Side-chain replacements in a minibinder against mosquito aralkylamine N-acetyltransferase

The binder covered a surface of helices and loops on aralkylamine N-acetyltransferase from Culicidae, where acidic and basic side chains lay among prolines, phenylalanines and other nonpolar groups. All structures and outcomes here were computed, and none was tested experimentally.

Target sequence: MVNGDRIVLRVARADEVDLVRQTLRTIYYPEEAITISYVHGVEPTEDDERFSLSFVPQGTVVLAEDLDAGGKVVGVSVAGPIQPGDPELMVQEAATTETKKWSDILKLLALLEQTADVCGKFRLEKAYHVHILAVDPTYRGHALGKKVLKFQMDLAEQLGFGAISGDFTSVYSARIAEQLGMECISQFDMEGYRDEQGAQLFKPRDVHKVIKTCVKVF

Starting binder, 65 residues: MLEERLRARLSDEELEEFADAFREALENGNRLSHLKRQFEDPADRRLMRDYTVELGLEEQARRAR

Predicted complex (target, then binder):
Amino acid sequence: MVNGDRIVLRVARADEVDLVRQTLRTIYYPEEAITISYVHGVEPTEDDERFSLSFVPQGTVVLAEDLDAGGKVVGVSVAGPIQPGDPELMVQEAATTETKKWSDILKLLALLEQTADVCGKFRLEKAYHVHILAVDPTYRGHALGKKVLKFQMDLAEQLGFGAISGDFTSVYSARIAEQLGMECISQFDMEGYRDEQGAQLFKPRDVHKVIKTCVKVF
Amino acid sequence: MLEERLRARLSDEELEEFADAFREALENGNRLSHLKRQFEDPADRRLMRDYTVELGLEEQARRAR
């Protein structure tokens, strides 16, 4: 039986990169919709992982630990700053990635960010974007995802950001965002996405899968 | 070891300039990983990634006081 009062949230320390890597490999990448829908393989790539881990020294990675399970990490969220022009930088980076999978993912993510246009729509110089929100499957149903997202919102405001945003790939996660006061401002049809050559690189298991970009202005 | 690797590739002035840019990025809420984009050599980018971790540890220790 999981006792939710014994799950504590904190910011990952800058030297905890390996802990965060192992956590993401265990509870995030194996089920993450974009990663597992890629037509040429389901495994995350090292350059994808390096992007996610680059936020550890940023001080914007949140961990949830179960004190009754020896401090086992059972939730993780990776966030960081976004600003106008980031989609163009992501496309530029996609040209020099170590793997084609990460290049293809970066282009999709750039399109998501360009479509949502959080900074432009809300006239912001920057925003705090939640890139990852993941909970150990055996801990789901204990409001842990909501608690981790709330912690990120409080951290974003404490750090001086004017808004928090995120891309939510399930009805469940989008509902959590709405319960915490986020407004979903954009939907992206994953099944309908085609790259520049017209190829379908991502085949979601649910052909009606939408990715919702949601925002809360503070 | 990290200091030796850094000084093999960068001067004291270049290291200080990077550390200043790191702190400025944190204060302004800018993404730290963009700082390494000024380096073209993959080995230098890996090195500056390691340096960013060290700078992050120093900053977190300073804030804990």
């Amino acid at each position: 039986m999981v006792n939710g009062d014994r799950i504590v949230l904190r910011v990952a320390r800058a030297d905890e990169v390996d802990l965060v890597r192992q956590t993401l490999r265990t509870i995030y990448y194996p089920e993450e919709a974009i990663t597992i829908s890629y037509v040429h393989g389901v495994e995350p790539t090292e350059d994808d992982e390096r992007f996610s881990l680059s936020f550890v020294p940023q001080g914007t990675v949140v961990l949830a630990e179960d004190l009754d399970a020896g401090g086992k990490v059972v939730g993780v969220s990776v966030a960081g700053p976004i600003q106008p022009g980031d989609p163009e930088l992501m496309v530029q980076e996609a040209a020099t990635t170590e793997t084609k999978k990460w290049s293809d993912i970066l282009k999709l993510l750039a399109l998501l960010e360009q479509t949502a246009d959080v900074c432009g729509k809300f006239r912001l110089e920057k925003a705090y974007h939640v890139h990852i929100l993941a909970v150990d499957p055996t801990y789901r149903g204990h409001a842990l995802g909501k608690k981790v997202l709330k912690f990120q919102m409080d951290l974003a405001e404490q750090l001086g950001f004017g808004a928090i945003s995120g891309d939510f790939t399930s009805v469940y996660s989008a509902r959590i965002a709405e319960q915490l006061g986020m407004e979903c401002i954009s939907q992206f049809d994953m099944e309908g996405y085609r790259d520049e050559q017209g190829a379908q690189l991502f085949k979601p298991r649910d052909v009606h899968k939408v990715i919702k970009t949601c925002v809360k202005v503070f | 070891m990290l200091e030796e690797r850094l000084r093999a590739r960068l001067s004291d002035e270049e290291l200080e300039e990077f550390a200043d840019a790191f702190r400025e990025a944190l204060e302004n809420g800018n993404r730290l990983s963009h700082l390494k984009r000024q380096f073209e050599d993959p080995a230098d980018r890996r090195l500056m990634r390691d340096y960013t971790v060290e700078l992050g540890l120093e900053e977190q220790a300073r804030r804990a006081r």

Each trial was built on and compared with the reference, meaning the best design so far, initially the starting binder. All replacements were in the binder.

1. Asn30Leu and Leu57Ala were made together. Loop residue Asn30 had a backbone hydrogen bond to target Gln58, and Leu57 in helix 4 rested against target Asp15. The resulting binder was predicted to be as tight as the reference, which was retained. Leu30 kept the hydrogen bond, which needed no particular side chain. Ala57 only grazed target Ala14, but binder Val53 now met target Val17, perhaps compensating.

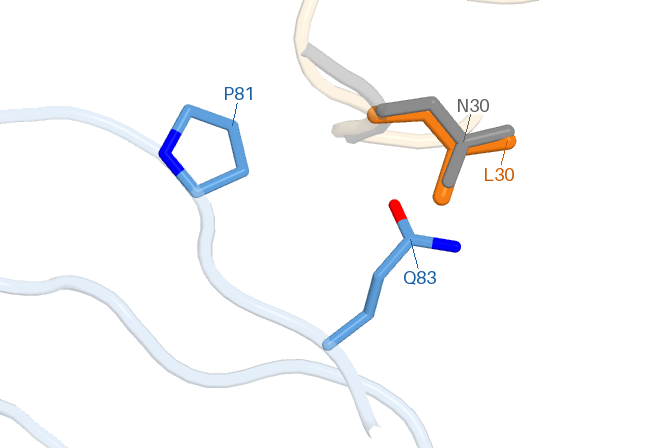
Asn30Leu near target Pro81 and Gln83, with the old side chain gray, the new one orange and target residues blue. Dashes in these pictures mark polar contacts in a single prediction; the text counts only contacts that most of the models share.

2. Tyrosine entered the same loop as Arg31Tyr. The arginine had lain against target Phe55, hydrogen-bonded to the target Pro81 backbone and formed a salt bridge with target Asp86. Relative to the reference, the replacement weakened the predicted association. No reliable pose emerged, but losing the positive charge that paired with the aspartate was a likely cause.

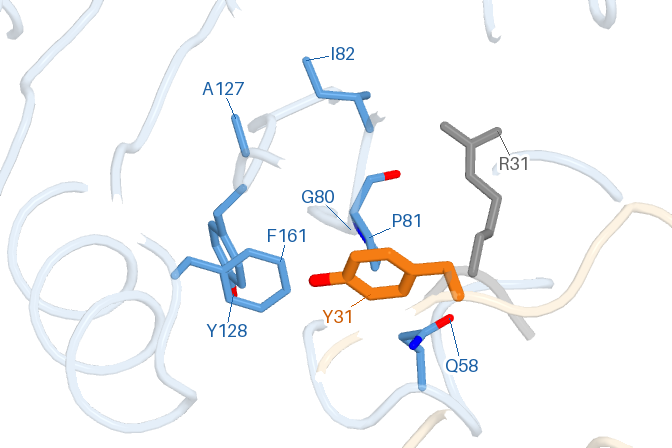
Arg31Tyr laid onto the earlier pose, near target Gln58, Pro81 and Phe161.

3. Gly56His added a side chain in helix 4, where glycine had just brushed target Ala14 and Pro57. With it, the binder was expected to bind far less tightly. Its placement was uncertain; the helix may have run too close to the target to admit a ring.

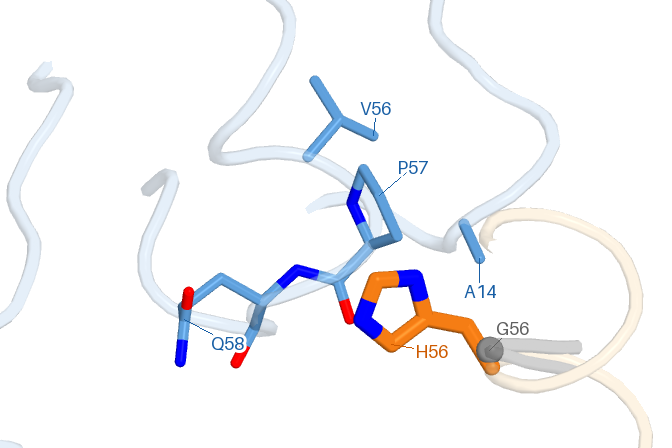
Gly56His laid onto the earlier pose, near target Ala14 and Pro57.

4. Leu57Arg put a positive charge where leucine had touched target Asp15. The result was modelled as an equally tight binder, and the reference stood. Arg57 lay against target Ala14 and Asp15 without a salt bridge, suggesting that its aliphatic stem simply substituted for leucine.

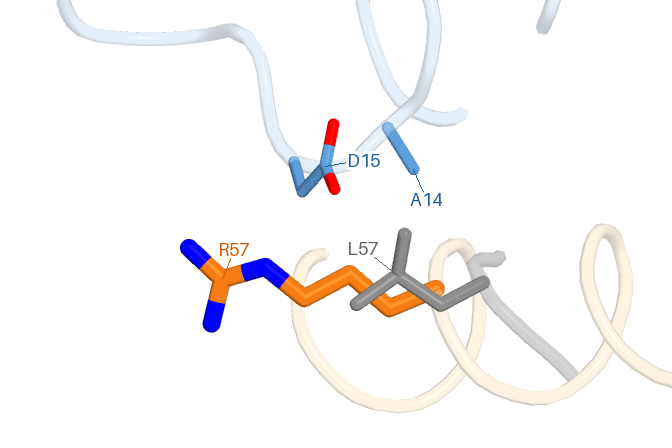
Leu57Arg beside target Ala14 and Asp15.

5. Arg31Pro removed the side chain that engaged target Phe55, Pro81 and Asp86. Compared with the reference, it weakened the computed association. The pose was unresolved. Like tyrosine, proline could not supply the salt bridge, and it may also have constrained the loop.

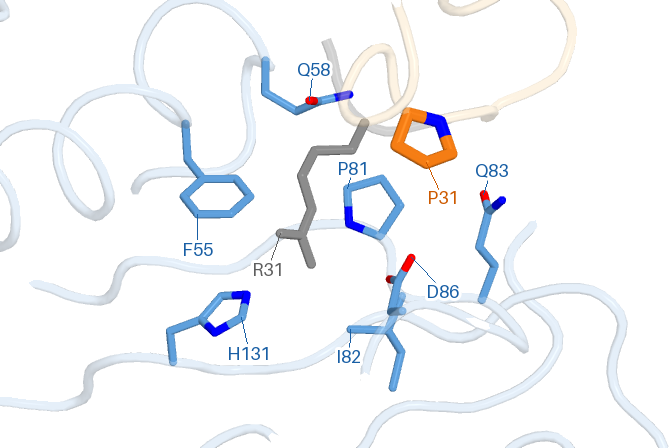
Arg31Pro overlaid on the earlier pose, with target Phe55, Pro81 and Asp86.

6. Leu57Phe exchanged the leucine against target Asp15 for an aromatic residue. This binder was expected to bind much less tightly. No dependable contacts could be read, but a broad, rigid ring possibly did not fit where flexible arginine had.

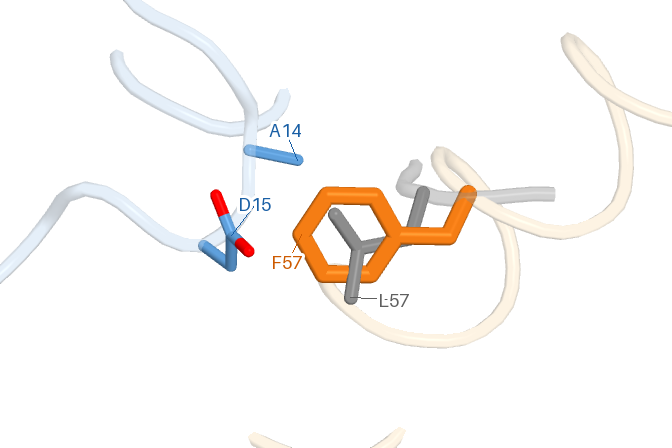
Leu57Phe overlaid on the earlier pose, with target Ala14 and Asp15.

7. Ser33Arg lengthened a helix 3 residue that had scarcely reached target Ser54. The product was predicted to be a far looser binder than the reference. It had no trustworthy pose, so contacts did not explain the loss.

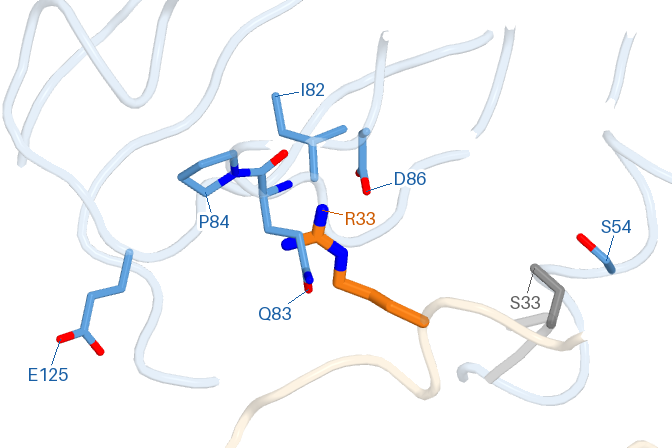
Ser33Arg superimposed on the earlier pose, near target Ser54 and Asp86.

8. Gly29Met altered a loop glycine in faint contact with target Pro81, Lys126 and Phe161. Against the reference, it greatly weakened the modelled association. The binder could not be placed with confidence. The loop may have needed glycine's small size or its unusual backbone angles.

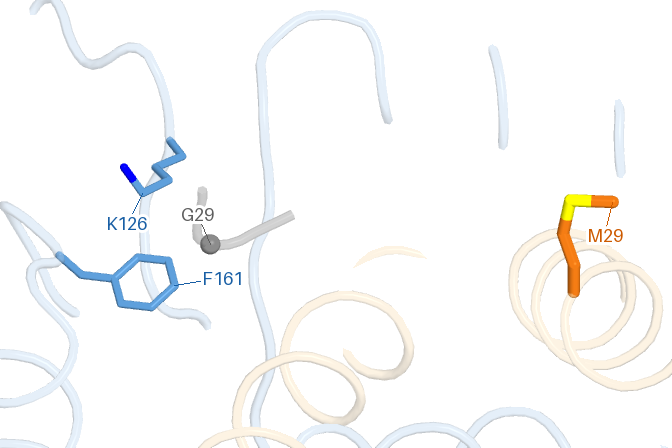
Gly29Met superimposed on the earlier pose, near target Lys126 and Phe161.

9. Leu57Ile moved the branch point of the side chain resting on target Asp15. With it, the binder was expected to bind more tightly, and it became the reference. Ile57 touched both Ala14 and Asp15 of the target. Arginine had reached the same residues without benefit, so the gain probably came from isoleucine's compact shape fitting this loop.

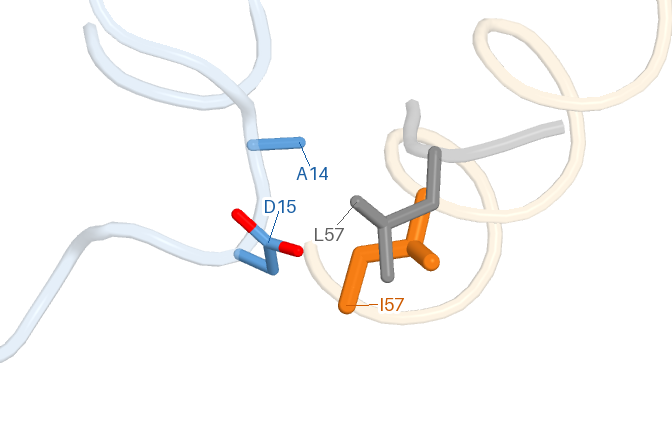
Leu57Ile beside target Ala14 and Asp15.

10. Leu32Arg was paired with Arg49Gln. Leu32 in helix 3 had covered target Pro57 and Gln58, with a backbone hydrogen bond to the latter, while Arg49 in helix 4 lay against the like-charged target Arg50. The pair gave a far looser predicted binder than the reference. No credible pose remained. Putting charge into leucine's nonpolar contact was a plausible cause, but neither replacement was tested alone.

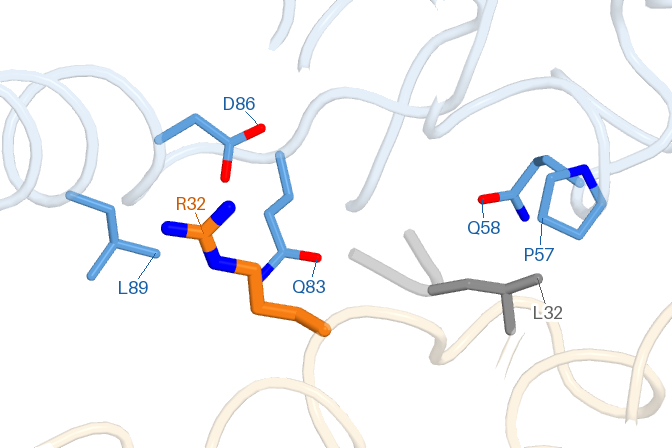
Leu32Arg laid onto the earlier pose, near target Pro57 and Gln58.

11. Ser33Trp put a large ring where serine had grazed target Ser54. Relative to the reference, it sharply weakened the predicted association. The complex was too uncertain for contacts to show why.

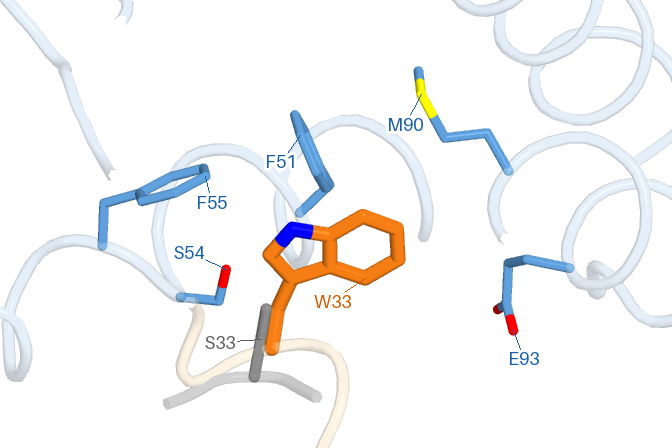
Ser33Trp with target Phe51, Ser54, Phe55 and Glu93.

12. Ile57Glu and Gln60Tyr both changed helix 4. Ile57 had touched target Ala14 and Asp15; Gln60 had lain along target Arg13 and Ala14, hydrogen-bonding to the alanine's backbone. With both, the binder was expected to bind far less tightly. Its position was undetermined. Repulsion from target Asp15 or loss of glutamine's hydrogen bond could have been responsible.

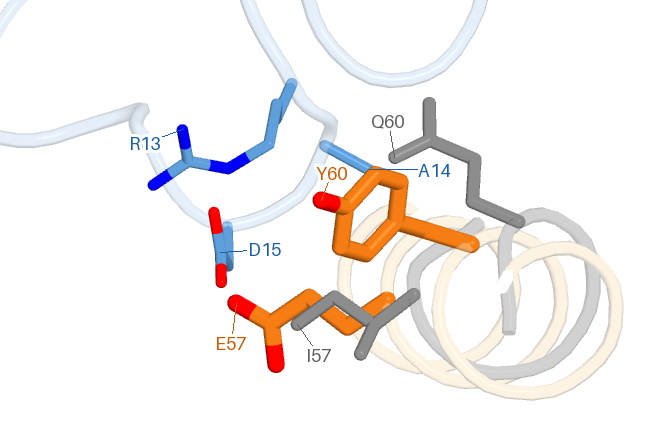
Gln60Tyr and Ile57Glu with target Arg13, Ala14 and Asp15.

13. Asn30Val changed the loop residue whose backbone bonded to target Gln58. The resulting binder was computed to be as tight as the reference and was not adopted. Val30 kept the bond, as leucine had, consistent with a contact made through the main chain.

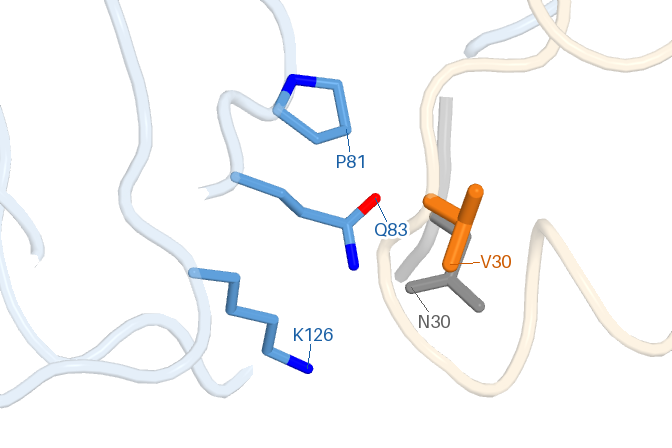
Asn30Val near target Pro81, Gln83 and Lys126.

14. Arg31Trp was combined with Arg37Leu. Arg31 had engaged target Phe55, Pro81 and Asp86. Arg37 in helix 3 had leaned on target Leu89, hydrogen-bonded to its backbone and formed a salt bridge with target Glu93. Compared with the reference, the pair greatly weakened the modelled association. No reliable pose was found. Lost charge pairing was a likely reason, though the individual effects could not be separated.

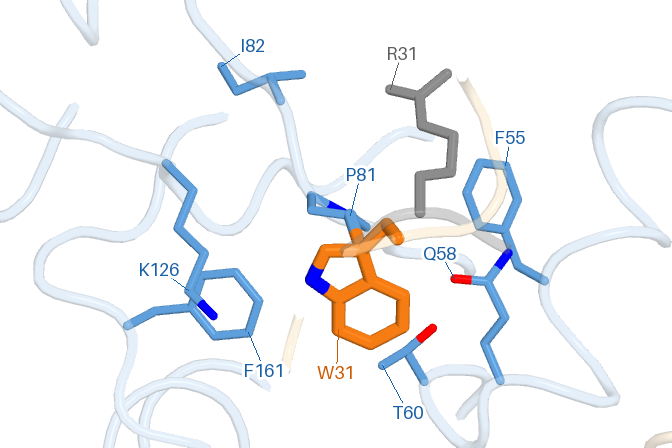
Arg31Trp with target Phe55, Gln58 and Pro81.

15. Asn30Val and Ser33Trp were made together, at the backbone contact with target Gln58 and the light contact with target Ser54. With both, the binder was expected to bind more tightly, and it became the reference. Val30 kept its hydrogen bond, and Trp33 spread across target Arg50, Phe51, Ser54 and Glu93. New salt bridges joined binder Arg31 to target Glu113 and binder Lys36 to target Glu93. Alone, valine had been neutral and tryptophan very harmful, so the gain belonged to the combination. Valine perhaps shaped the loop so that the ring could settle against the target helices.

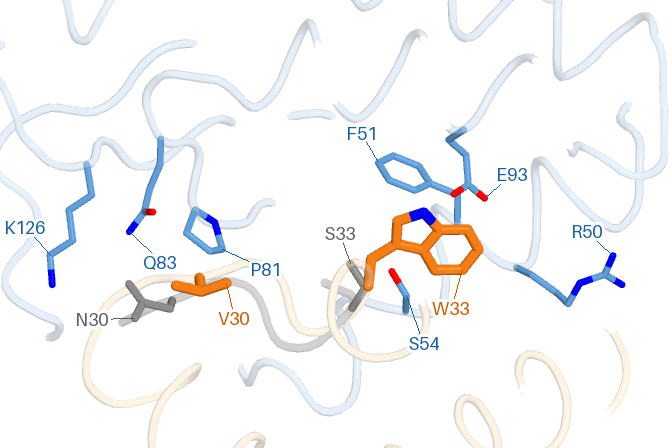
Ser33Trp and Asn30Val with target Arg50, Phe51, Ser54, Pro81 and Glu93.

16. Leu10Phe changed a loop residue with no consistent target contact. The result was predicted to be as tight a binder as the reference, which was kept. Phe10 also made no lasting contact, the likely reason it had no effect.

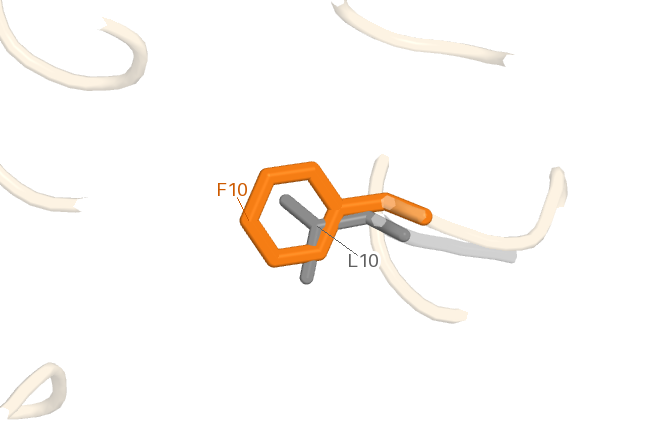
Leu10Phe, with no target residue close enough to draw.

17. Arg49Glu reversed a helix 4 charge that had sat close to target Arg50. Relative to the reference, it strengthened the predicted association and was carried forward. Glu49 formed a salt bridge with target Arg50, probably turning repulsion into attraction. Binder Asn28 gained a backbone hydrogen bond to target Lys126. Binder Arg46 came against target Arg50 despite their like charges, and binder Arg31 lost its packing against target Pro81.

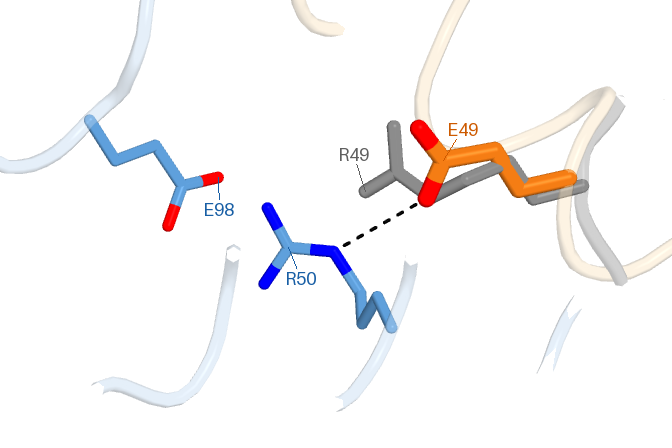
Arg49Glu with target Arg50 and Glu98.

The best design overall came from trial 17. It carried Asn30Val, Ser33Trp, Arg49Glu and Leu57Ile, and was predicted to bind far more tightly than the start, with a confidently modelled interface.

Final binder: MLEERLRARLSDEELEEFADAFREALENGVRLWHLKRQFEDPADRRLMEDYTVELGIEEQARRAR

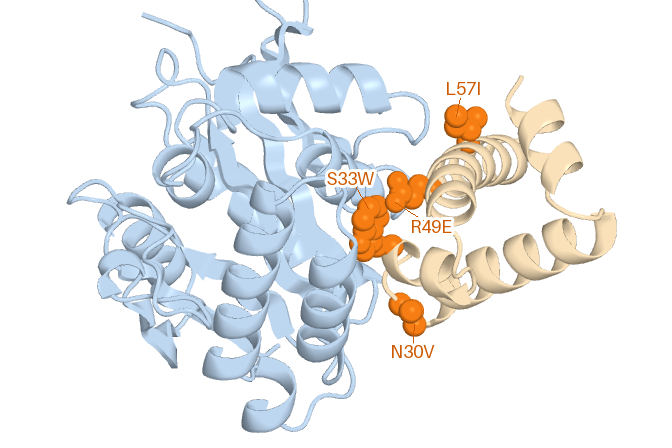
The whole final complex, with the target pale blue, the binder pale orange and side chains that differ from the start as orange spheres.

The predictions favored an interface centred on binder positions 30 to 33. They called for arginine at 31 to reach target Phe55, Pro81 and Asp86, and for tryptophan at 33 against target Phe51 and its neighbours, a ring that helped only alongside valine at 30. Every favored design also kept nonpolar Leu32 on target Pro57 and Gln58, Arg37 by the target helix bearing Leu89 and Glu93, and Gln60 on the target Ala14 backbone, although these were replaced only in paired trials. Along helix 4, the predictions preferred an acid at 49 opposite target Arg50 and a compact isoleucine at 57 against target Ala14 and Asp15. They disfavored bulky replacements for binder Gly29 and Gly56, loss of Arg31, phenylalanine at 57, and arginine or tryptophan introduced alone at 33.